Engineer: A tryptophan sits on one of the target's strands, with basic residues in the loops around the site. What are we working with?

Analyst: The target is a YdhG-like domain-containing protein from Bacteroidota, possibly just one domain of it, and the binder is an 89-residue minibinder. Nothing here is measured in a lab: the structures and the effect of each mutation are computed predictions.

Engineer: The target sequence is MEPHPQLTTFLQPYGNAIQQLVLELRDFILKTVPQCNELIWDNYNAVAIAYSLSEQLKDAFCHLSVYANHVNFGFNRGSELPKTSLVLSGNGKLIRHLSVKNIEDFPESAVTTLVYAALGIAENRNPSLSEANLEPKSIVMSISDKKRRPT

The starting binder is MSIVDVLAERIGEDKLEKLLDKYGSDLSEDEKEKKLRKIVEELLGIDVDDDEEYDEDDEDYEDEVDMHYEMFYPDGNLEESIEDYLEDQ

Predicted starting complex, target first:
């Protein structure tokens, strides 16, 4: 499955290693949860890609936030996740994340367990989200007119 | 709670006022408010034109805003990002 054409454009300012890492983490998420929608922000501070059971961020279970030298794999309600041996970062009300610098160090099995827990949290809040989505979508949510440097 | 109130809660009312005075001293209060809403759209990725579809007292609205904030500014650097955004003008 090819990325959304605008996602490729948004990622152009990042180095090739980061672009590839984003696509690899995207493939992991879409393989794990093929029914989810993809929501894309080309934001002032970062490119962000949320994966949601609806077309809204409030129902997202995870996301990727793209930076110059790493990608944050975030859980949108990470503060509500059960504690595991995988230690997550973050001080916010909701989001916890894992900093990923390369795919070789990505703890796929442990993250998969947390993705399923995150899906359960989203479905418990809104049970209609457990219905099959036969038409998964990739949606560009916003494009900032200014961007932080470096390109 | 308005989107401007959410921003004030996250960085502090005093800090927000100082930023507006520093970068918007020539603006009326109405113009400052419009500039703040534009900054929120650009930095948080929220489409304020959809503002009418949200109930501002809805817990889902607050979670949506918090998710936007935390997704882009996990290290609490929103104030610095506002300052950088304003200086780019």
């Amino acid at each position: 499955m090819e990325p959304h054409p605008q996602l490729t454009t948004f990622l152009q300012p990042y180095g090739n290693a980061i672009q590839q890492l984003v696509l690899e983490l995207r493939d992991f998420i879409l393989k794990t949860v093929p029914q989810c929608n993809e929501l894309i922000w080309d934001n002032y501070n970062a490119v962000a890609i949320a994966y949601s059971l609806s077309e809204q961020l409030k129902d997202a279970f995870c996301h990727l936030s793209v930076y110059a030298n790493h990608v944050n794999f975030g859980f949108n309600r990470g503060s509500e996740l059960p504690k595991t041996s995988l230690v997550l970062s973050g001080n916010g009300k909701l989001i916890r994340h894992l900093s990923v610098k390369n795919i070789e160090d990505f703890p796929e099995s442990a993250v998969t367990t947390l993705v399923y827990a995150a899906l359960g949290i989203a479905e418990n809040r809104n049970p209609s989200l457990s219905e099959a989505n036969l038409e998964p979508k990739s949606i560009v949510m916003s494009i900032s007119d200014k961007k932080r440097r470096p390109t | 709670m308005s989107i401007v109130d959410v921003l004030a809660e996250r960085i502090g009312e005093d800090k927000l006022e100082k930023l507006l005075d520093k970068y918007g001293s020539d603006l009326s209060e109405d113009e400052k408010e419009k500039k703040l809403r534009k900054i929120v759209e650009e930095l948080l990725g929220i489409d304020v034109d959809d503002d009418e579809e949200y109930d501002e007292d809805d817990e889902d609205y607050e979670d949506e805003v918090d998710m936007h904030y935390e997704m882009f500014y996990p290290d609490g650097n929103l104030e610095e990002s506002i300052e950088d955004y304003l200086e780019d003008q």

Each design mutates the parent sequence, meaning the best binder so far. Give a verdict on Met67 to Ser: tighter, looser, or the same binding?

Analyst: The same, as predicted. Met67, on the binder's fourth helix, lies against the target's Leu57, Lys58, Asn76, Arg77 and Leu94. Serine reaches only Leu57, so that broad packing seems dispensable.

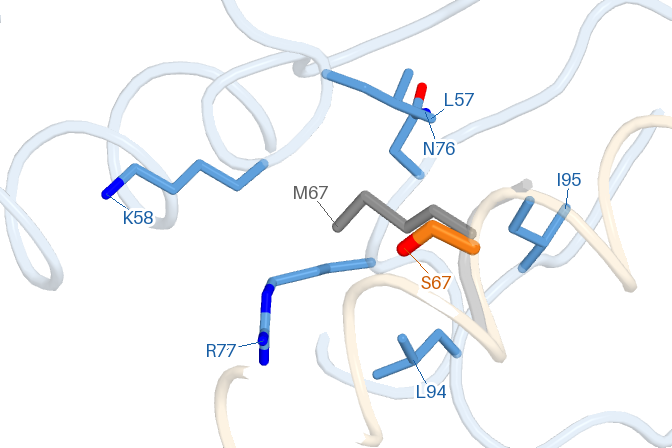
Met67 to Ser near the target's Leu57, Arg77 and Leu94, with the old side chain gray, the new one orange and target residues blue. Dashes in these pictures mark polar contacts in a single prediction; a bond that most other predictions lack is treated as absent in the text.

Engineer: Sort Ser81 to Asp into a bin: stronger binder, weaker binder, or no change.

Analyst: A stronger predicted binder, and the new parent sequence. On the fifth helix, serine's hydrogen bond to the target's Arg148 becomes a salt bridge, and aspartate also rests against target Tyr44. The charge pairing probably explains the gain, although binder Asp84 gives up its own bridge to Arg148.

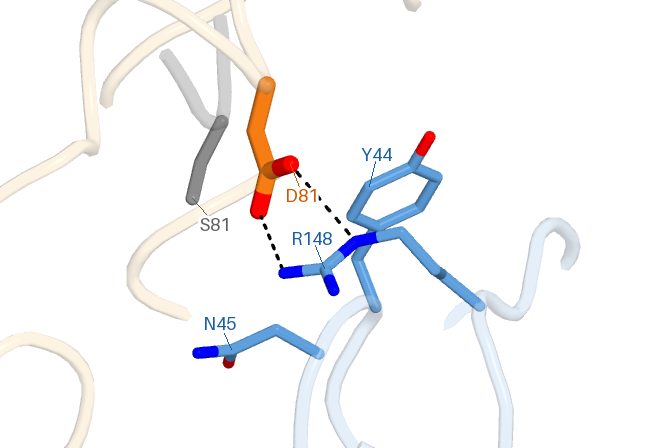
Ser81 to Asp, with the target's Tyr44, Asn45 and Arg148.

Engineer: Tell me plainly whether Leu44 to Tyr with Asp63 to Ser helps or harms binding.

Analyst: Neither, in the prediction. Position 44, on the third helix, loses its backbone hydrogen bond to target Asn43. Position 63, on the fourth, loses salt bridges to target Arg77 and Arg125. A new bridge from binder Lys38 to target Asp145 may compensate.

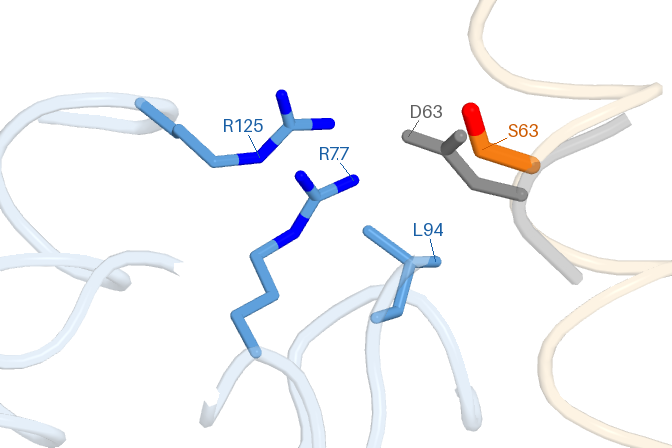
Asp63 to Ser, with the target's Arg77, Leu94 and Arg125.

Engineer: How would Glu42 to Asp change engagement with the target?

Analyst: Predicted engagement is unchanged. Glu42, on the third helix, hydrogen-bonds to target Ser144, while the shorter aspartate finds no lasting partner. That bond apparently contributes little.

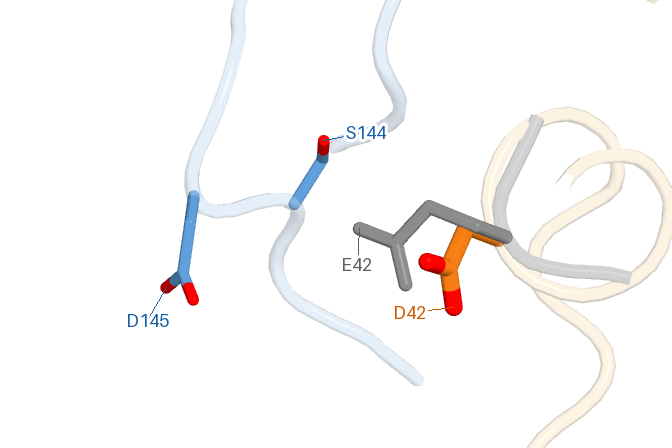
Glu42 to Asp, with the target's Ser144 and Asp145.

Engineer: How does Glu70 to Val with Met71 to Val fare against the parent sequence?

Analyst: Far worse in the prediction. In the parent's fourth helix, Glu70 hydrogen-bonds to the backbone of target Lys93, Leu94 and Ile95, and Met71 nestles among target Trp41, Ala48, Leu57 and His63. The mutant has no reliable modelled placement, so its contacts are unknown. Valine is short and a poor helix former, which could hurt at either position.

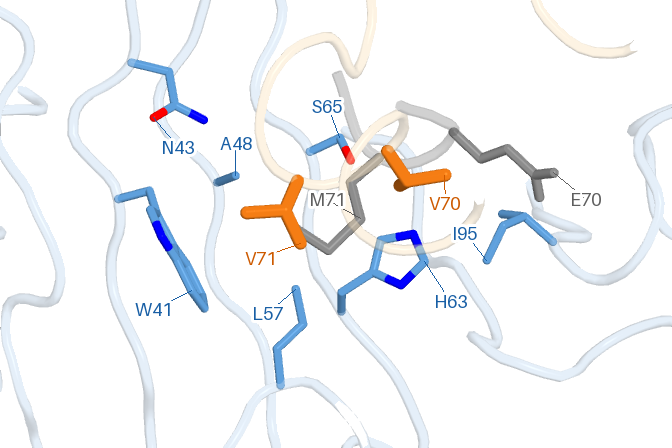
Glu70 to Val and Met71 to Val, with target residues including Trp41, Leu57, His63 and Ile95.

Engineer: I'm tempted to drop Asp60 to Asn with Phe72 to Ile. Would I miss a better binder?

Analyst: No, drop it; predicted binding declines. Both sit on the fourth helix. Neutral Asn60 loses the salt bridge to target Lys58. Ile72 makes backbone hydrogen bonds to target Asn45 and Tyr67 but lacks the ring's packing around Trp41 and Ala48. Which change matters is unresolved.

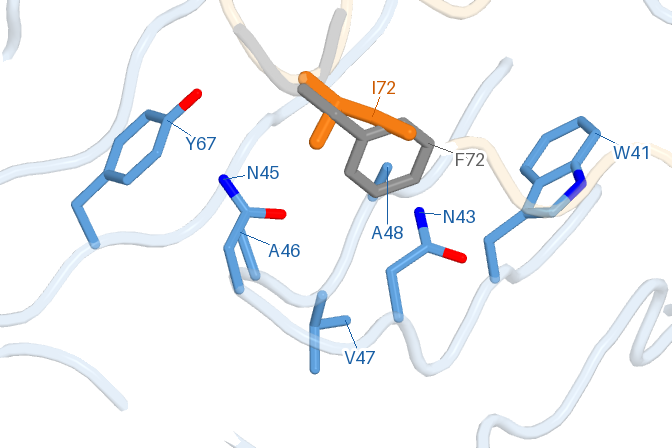
Phe72 to Ile, with target residues including Trp41, Asn45, Ala48 and Tyr67.

Engineer: Glu70 to His with Asp84 to Gly: tighter, looser, or the same?

Analyst: About the same, as modelled. Histidine exchanges glutamate's bonds to the target backbone for a hydrogen bond to target Asn91, and still sits against Gly92 and Ile95. Position 84, on the fifth helix, only grazes target Tyr44 before and after.

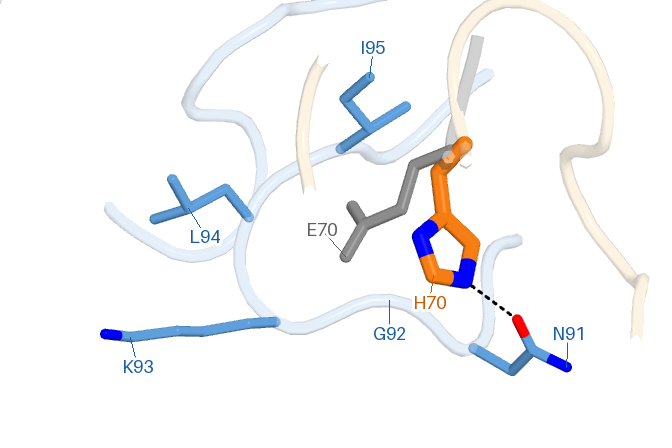
Glu70 to His, with the target loop from Asn91 to Ile95.

Engineer: Which bin takes Glu70 to Gln: stronger, weaker, or no change?

Analyst: No predicted change. Glutamine keeps the packing against target Gly92 and Ile95 without the hydrogen bonds to that loop's backbone. Neither those bonds nor the negative charge appears essential.

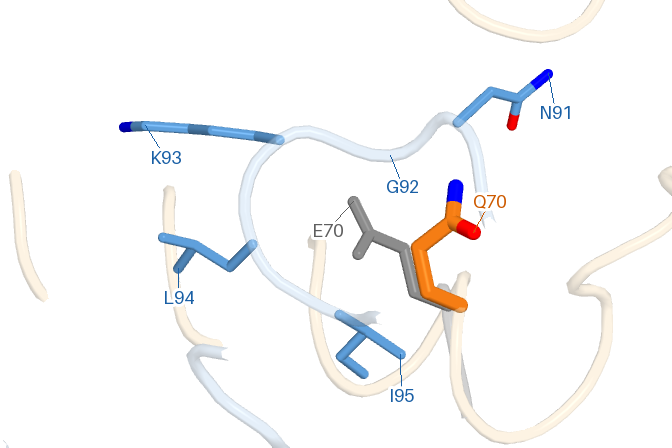
Glu70 to Gln, with the target's Gly92, Lys93, Leu94 and Ile95.

Engineer: Does Leu43 to Gln help or harm?

Analyst: It harms predicted binding. Leu43, on the third helix, leans on target Tyr44. Glutamine does too, and adds a backbone hydrogen bond to target Asn43, while binder residues 42 and 44 lose hydrogen bonds. The contacts give no clear cause, but a polar amide may suit the aromatic ring less well than leucine.

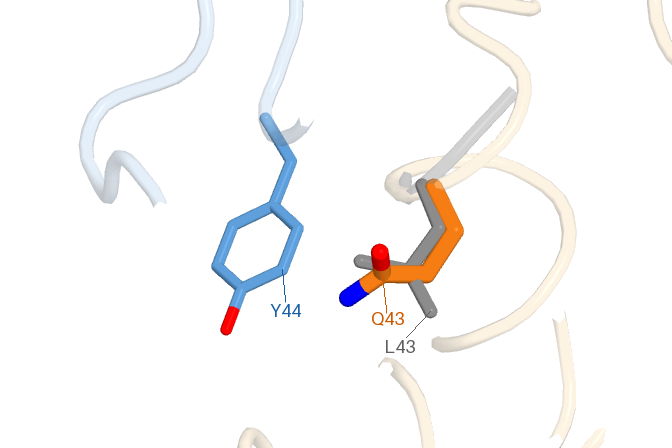
Leu43 to Gln, with the target's Tyr44.

Engineer: What would Asp63 to Trp with Glu70 to Ala do to engagement?

Analyst: It greatly weakens predicted engagement. Trp63 lies against target Leu57, Lys58 and Leu94 and forfeits the arginine salt bridges, while Ala70 touches only Ile95. The Ser63 design tolerates losing those bridges, so tryptophan's bulk, alanine's short reach or the combination is a likelier cause.

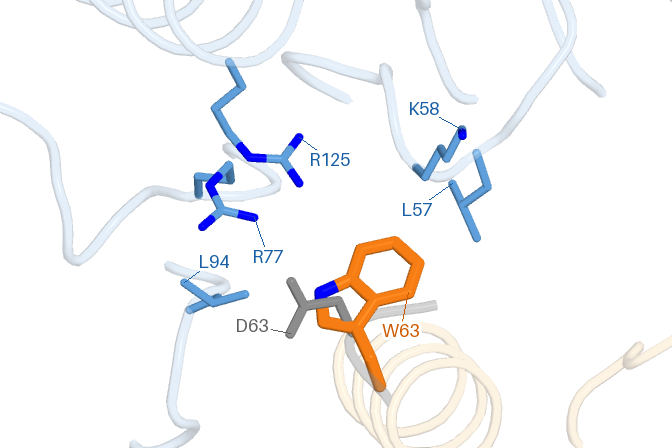
Asp63 to Trp, with the target's Leu57, Lys58, Arg77, Leu94 and Arg125.

Engineer: How does Leu43 to Tyr with Gly45 to Ile fare?

Analyst: Far worse, by the prediction. Leu43's contact with target Tyr44 disappears, as does the backbone hydrogen bond from Gly45, in a binder loop, to target Trp41. Binder Asp81 also loses target Arg148. Either larger side chain might disturb the fit, and glycine allows backbone shapes that isoleucine resists.

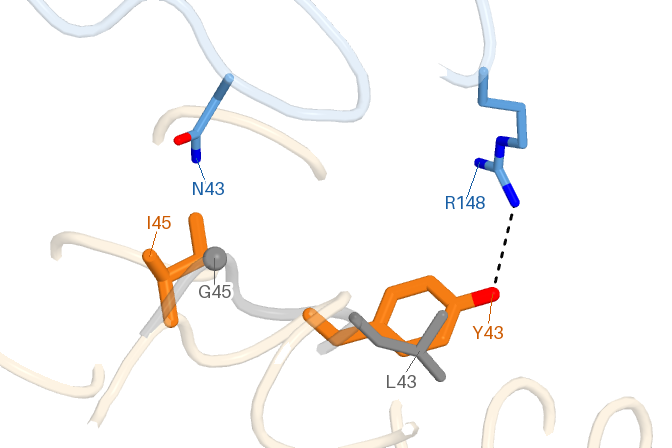
Leu43 to Tyr and Gly45 to Ile, with the old binder laid onto the new pose and the target's Asn43 and Arg148 drawn.

Engineer: Would dropping Asp81 to Met mean missing a better binder?

Analyst: No, binding is expected to decline. Methionine lies along target Arg148 but cannot form the salt bridge, and the contact with target Tyr44 goes. Aspartate outperforms both serine and methionine, which suggests that charge matters here.

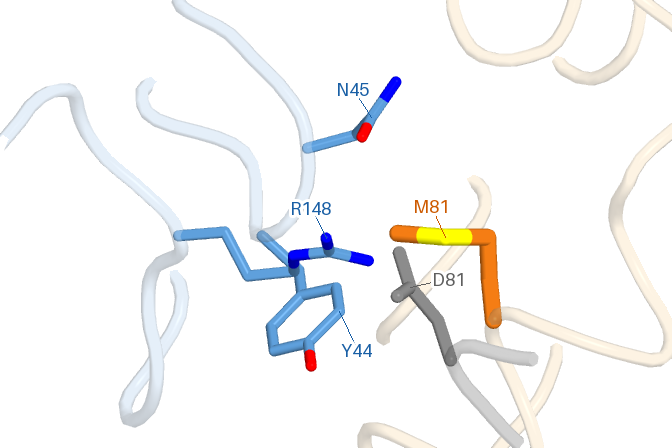
Asp81 to Met, with the target's Tyr44, Asn45 and Arg148.

Engineer: What is the verdict on Leu44 to Gln: tighter, looser, or the same?

Analyst: Looser, as predicted. The backbone hydrogen bond to target Asn43 fades to a glancing contact. The Tyr44 binder design loses that bond too without a penalty, so the contacts don't explain this decline.

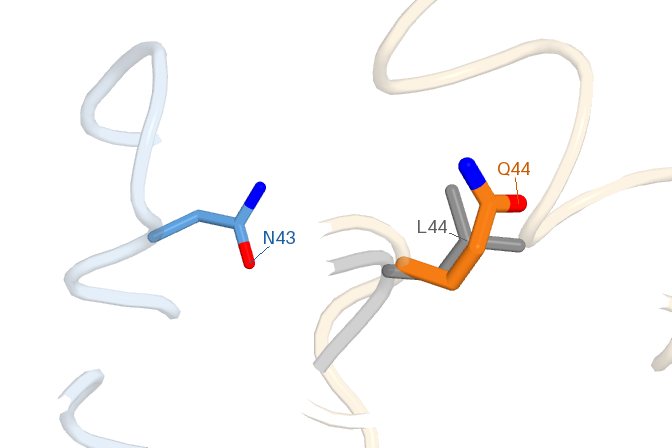
Leu44 to Gln, with the target's Asn43.

Engineer: Sort Asp60 to His with Tyr85 to Ile: stronger, weaker, or no change?

Analyst: No change is predicted. His60 stays against target Lys58 without the salt bridge, so that charge pair looks optional. On the fifth helix, Tyr85 lies against target Lys146, whereas isoleucine contacts target Tyr44, perhaps an even trade.

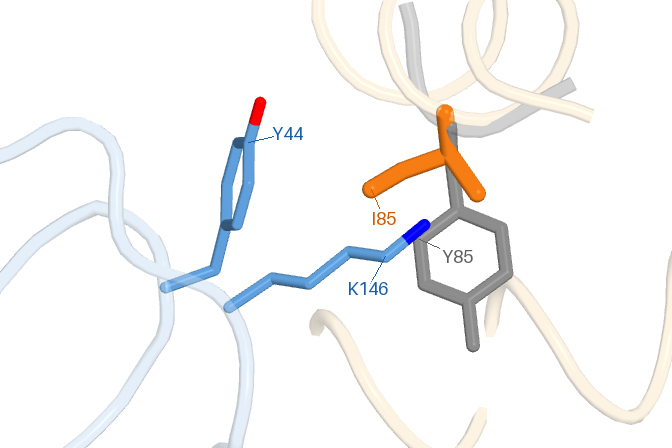
Tyr85 to Ile, with the target's Tyr44 and Lys146.

Engineer: Plainly, does Phe72 to Gly help or harm?

Analyst: Neither, according to the prediction. Glycine gives up the ring's packing on target Trp41, Asn43, Asn45, Ala46 and Ala48, keeps the backbone bond to Asn45 and adds one to Tyr67. Losing the ring is therefore unlikely to explain, by itself, the decline of the Ile72 design.

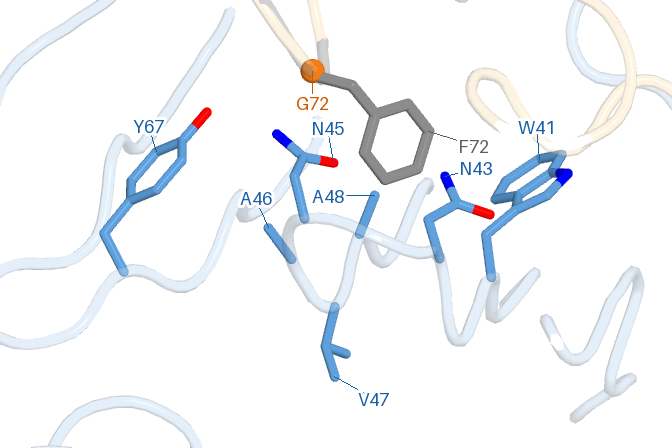
Phe72 to Gly, with target residues including Trp41, Asn45, Ala48 and Tyr67.

Engineer: How would Glu41 to Gln with Glu87 to Lys change engagement?

Analyst: It strengthens predicted engagement, and both mutations join the parent sequence. Neither glutamate holds the target steadily. Gln41, on the third helix, only brushes target Asn43, and Lys87, on the fifth, has no stable partner. Elsewhere, binder Lys38 bridges to target Asp145, and binder Glu42 forms a backbone-to-backbone hydrogen bond with target Tyr44. The effect seems indirect, perhaps through reduced negative charge, and neither mutation can be credited alone.

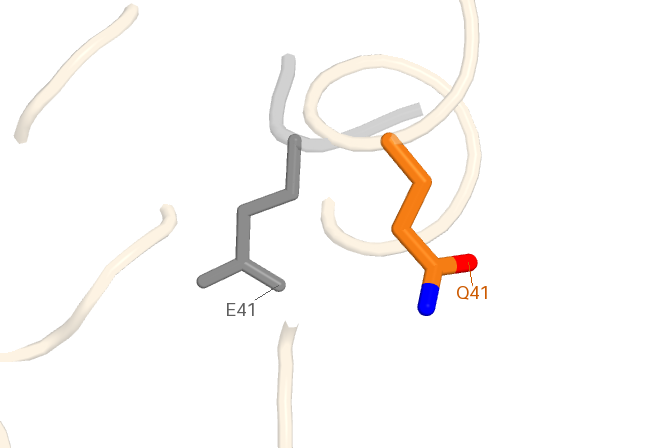
Glu41 to Gln, with no target residue close enough to be drawn.

Engineer: How does Glu42 to Asp with His68 to Arg compare with that parent sequence?

Analyst: It fares worse in the prediction. Asp42 keeps the backbone bond with target Tyr44 but loses glutamate's bonds to the backbone of Asp145 and Lys146. On the fourth helix, His68 touches target Trp41 and Leu57, while arginine retains only Leu57. Asp42 is harmless in the earlier parent, which casts suspicion on Arg68, but Glu42 now makes more contacts, so either could contribute.

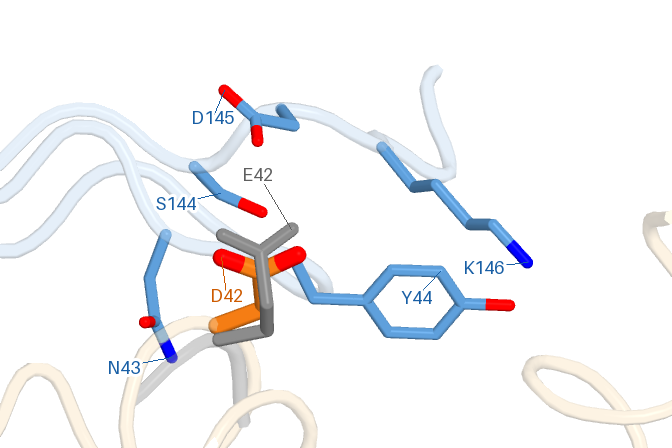
Glu42 to Asp, with the target's Tyr44, Ser144, Asp145 and Lys146.

Engineer: If I drop Leu43 to Val with Glu70 to Asp, do I miss a better binder?

Analyst: No, it is predicted to bind about the same. Val43 loses a backbone bond to target Asn43 but keeps a hydrophobic contact with Tyr44. Asp70 loses the bonds to the target loop and touches only Ile95, as Ala70 does, so short reach alone seems tolerable.

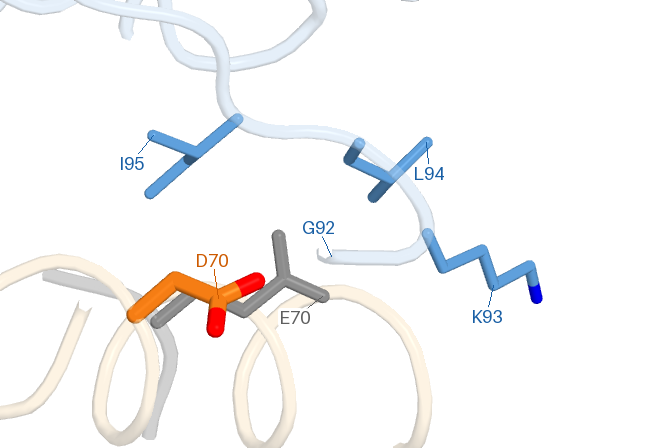
Glu70 to Asp, with the target's Gly92, Lys93, Leu94 and Ile95.

Engineer: Give a verdict on Leu43 to Gln with Glu70 to Pro: tighter, looser, or the same?

Analyst: Far looser, as predicted. Gln43 hardly reaches target Tyr44, Pro70 contacts only target Ile95, and binder Glu42 loses its backbone bond with Tyr44. Gln43 is unfavorable alone in the earlier parent, and proline may add to that by distorting the fourth helix.

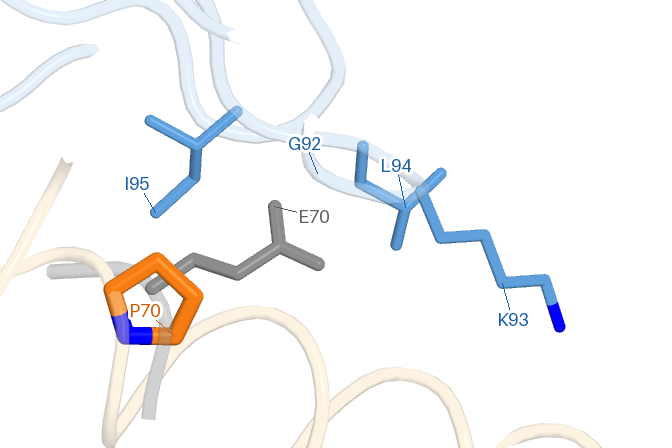
Glu70 to Pro, with the target's Gly92, Lys93, Leu94 and Ile95.

Engineer: Which design is best overall?

Analyst: The one carrying Glu41 to Gln, Ser81 to Asp and Glu87 to Lys. It is predicted to bind far better than the start, with a confidently modelled interface. Its sequence is MSIVDVLAERIGEDKLEKLLDKYGSDLSEDEKEKKLRKIVQELLGIDVDDDEEYDEDDEDYEDEVDMHYEMFYPDGNLEEDIEDYLKDQ

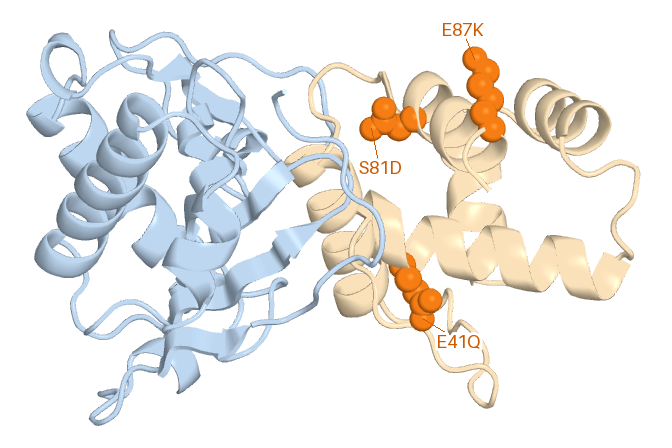
The final complex, with the target pale blue, the binder pale orange and the side chains that differ from the start as orange spheres.

Engineer: So what does this target want from a binder?

Analyst: The predictions most clearly favor an acidic residue at binder position 81, facing target Arg148, and a compact hydrophobic one, leucine or valine, at 43 against target Tyr44. They also favor keeping Leu44 and pairing Gln41 with Lys87, for reasons the contacts leave unclear.

Binder Gly45, His68 and Met71 meet target Trp41. Keeping glycine's flexible backbone, histidine's ring and methionine's long nonpolar chain looks prudent, since designs replacing them lose predicted binding, though always with a second mutation present.

There is more freedom elsewhere. Position 70 accepts the polar residues Glu, Gln, His and Asp. The packing of Met67 or Phe72, and the salt bridges of Asp60 or Asp63, can each be given up in some design at little predicted cost.

The predictions argue against glutamine at 43 or 44 and methionine at 81. With less certainty about which mutation is responsible, they also disfavor bulky replacements at 43, 45 or 63, asparagine at 60 with isoleucine at 72, and valine or proline around positions 70 and 71.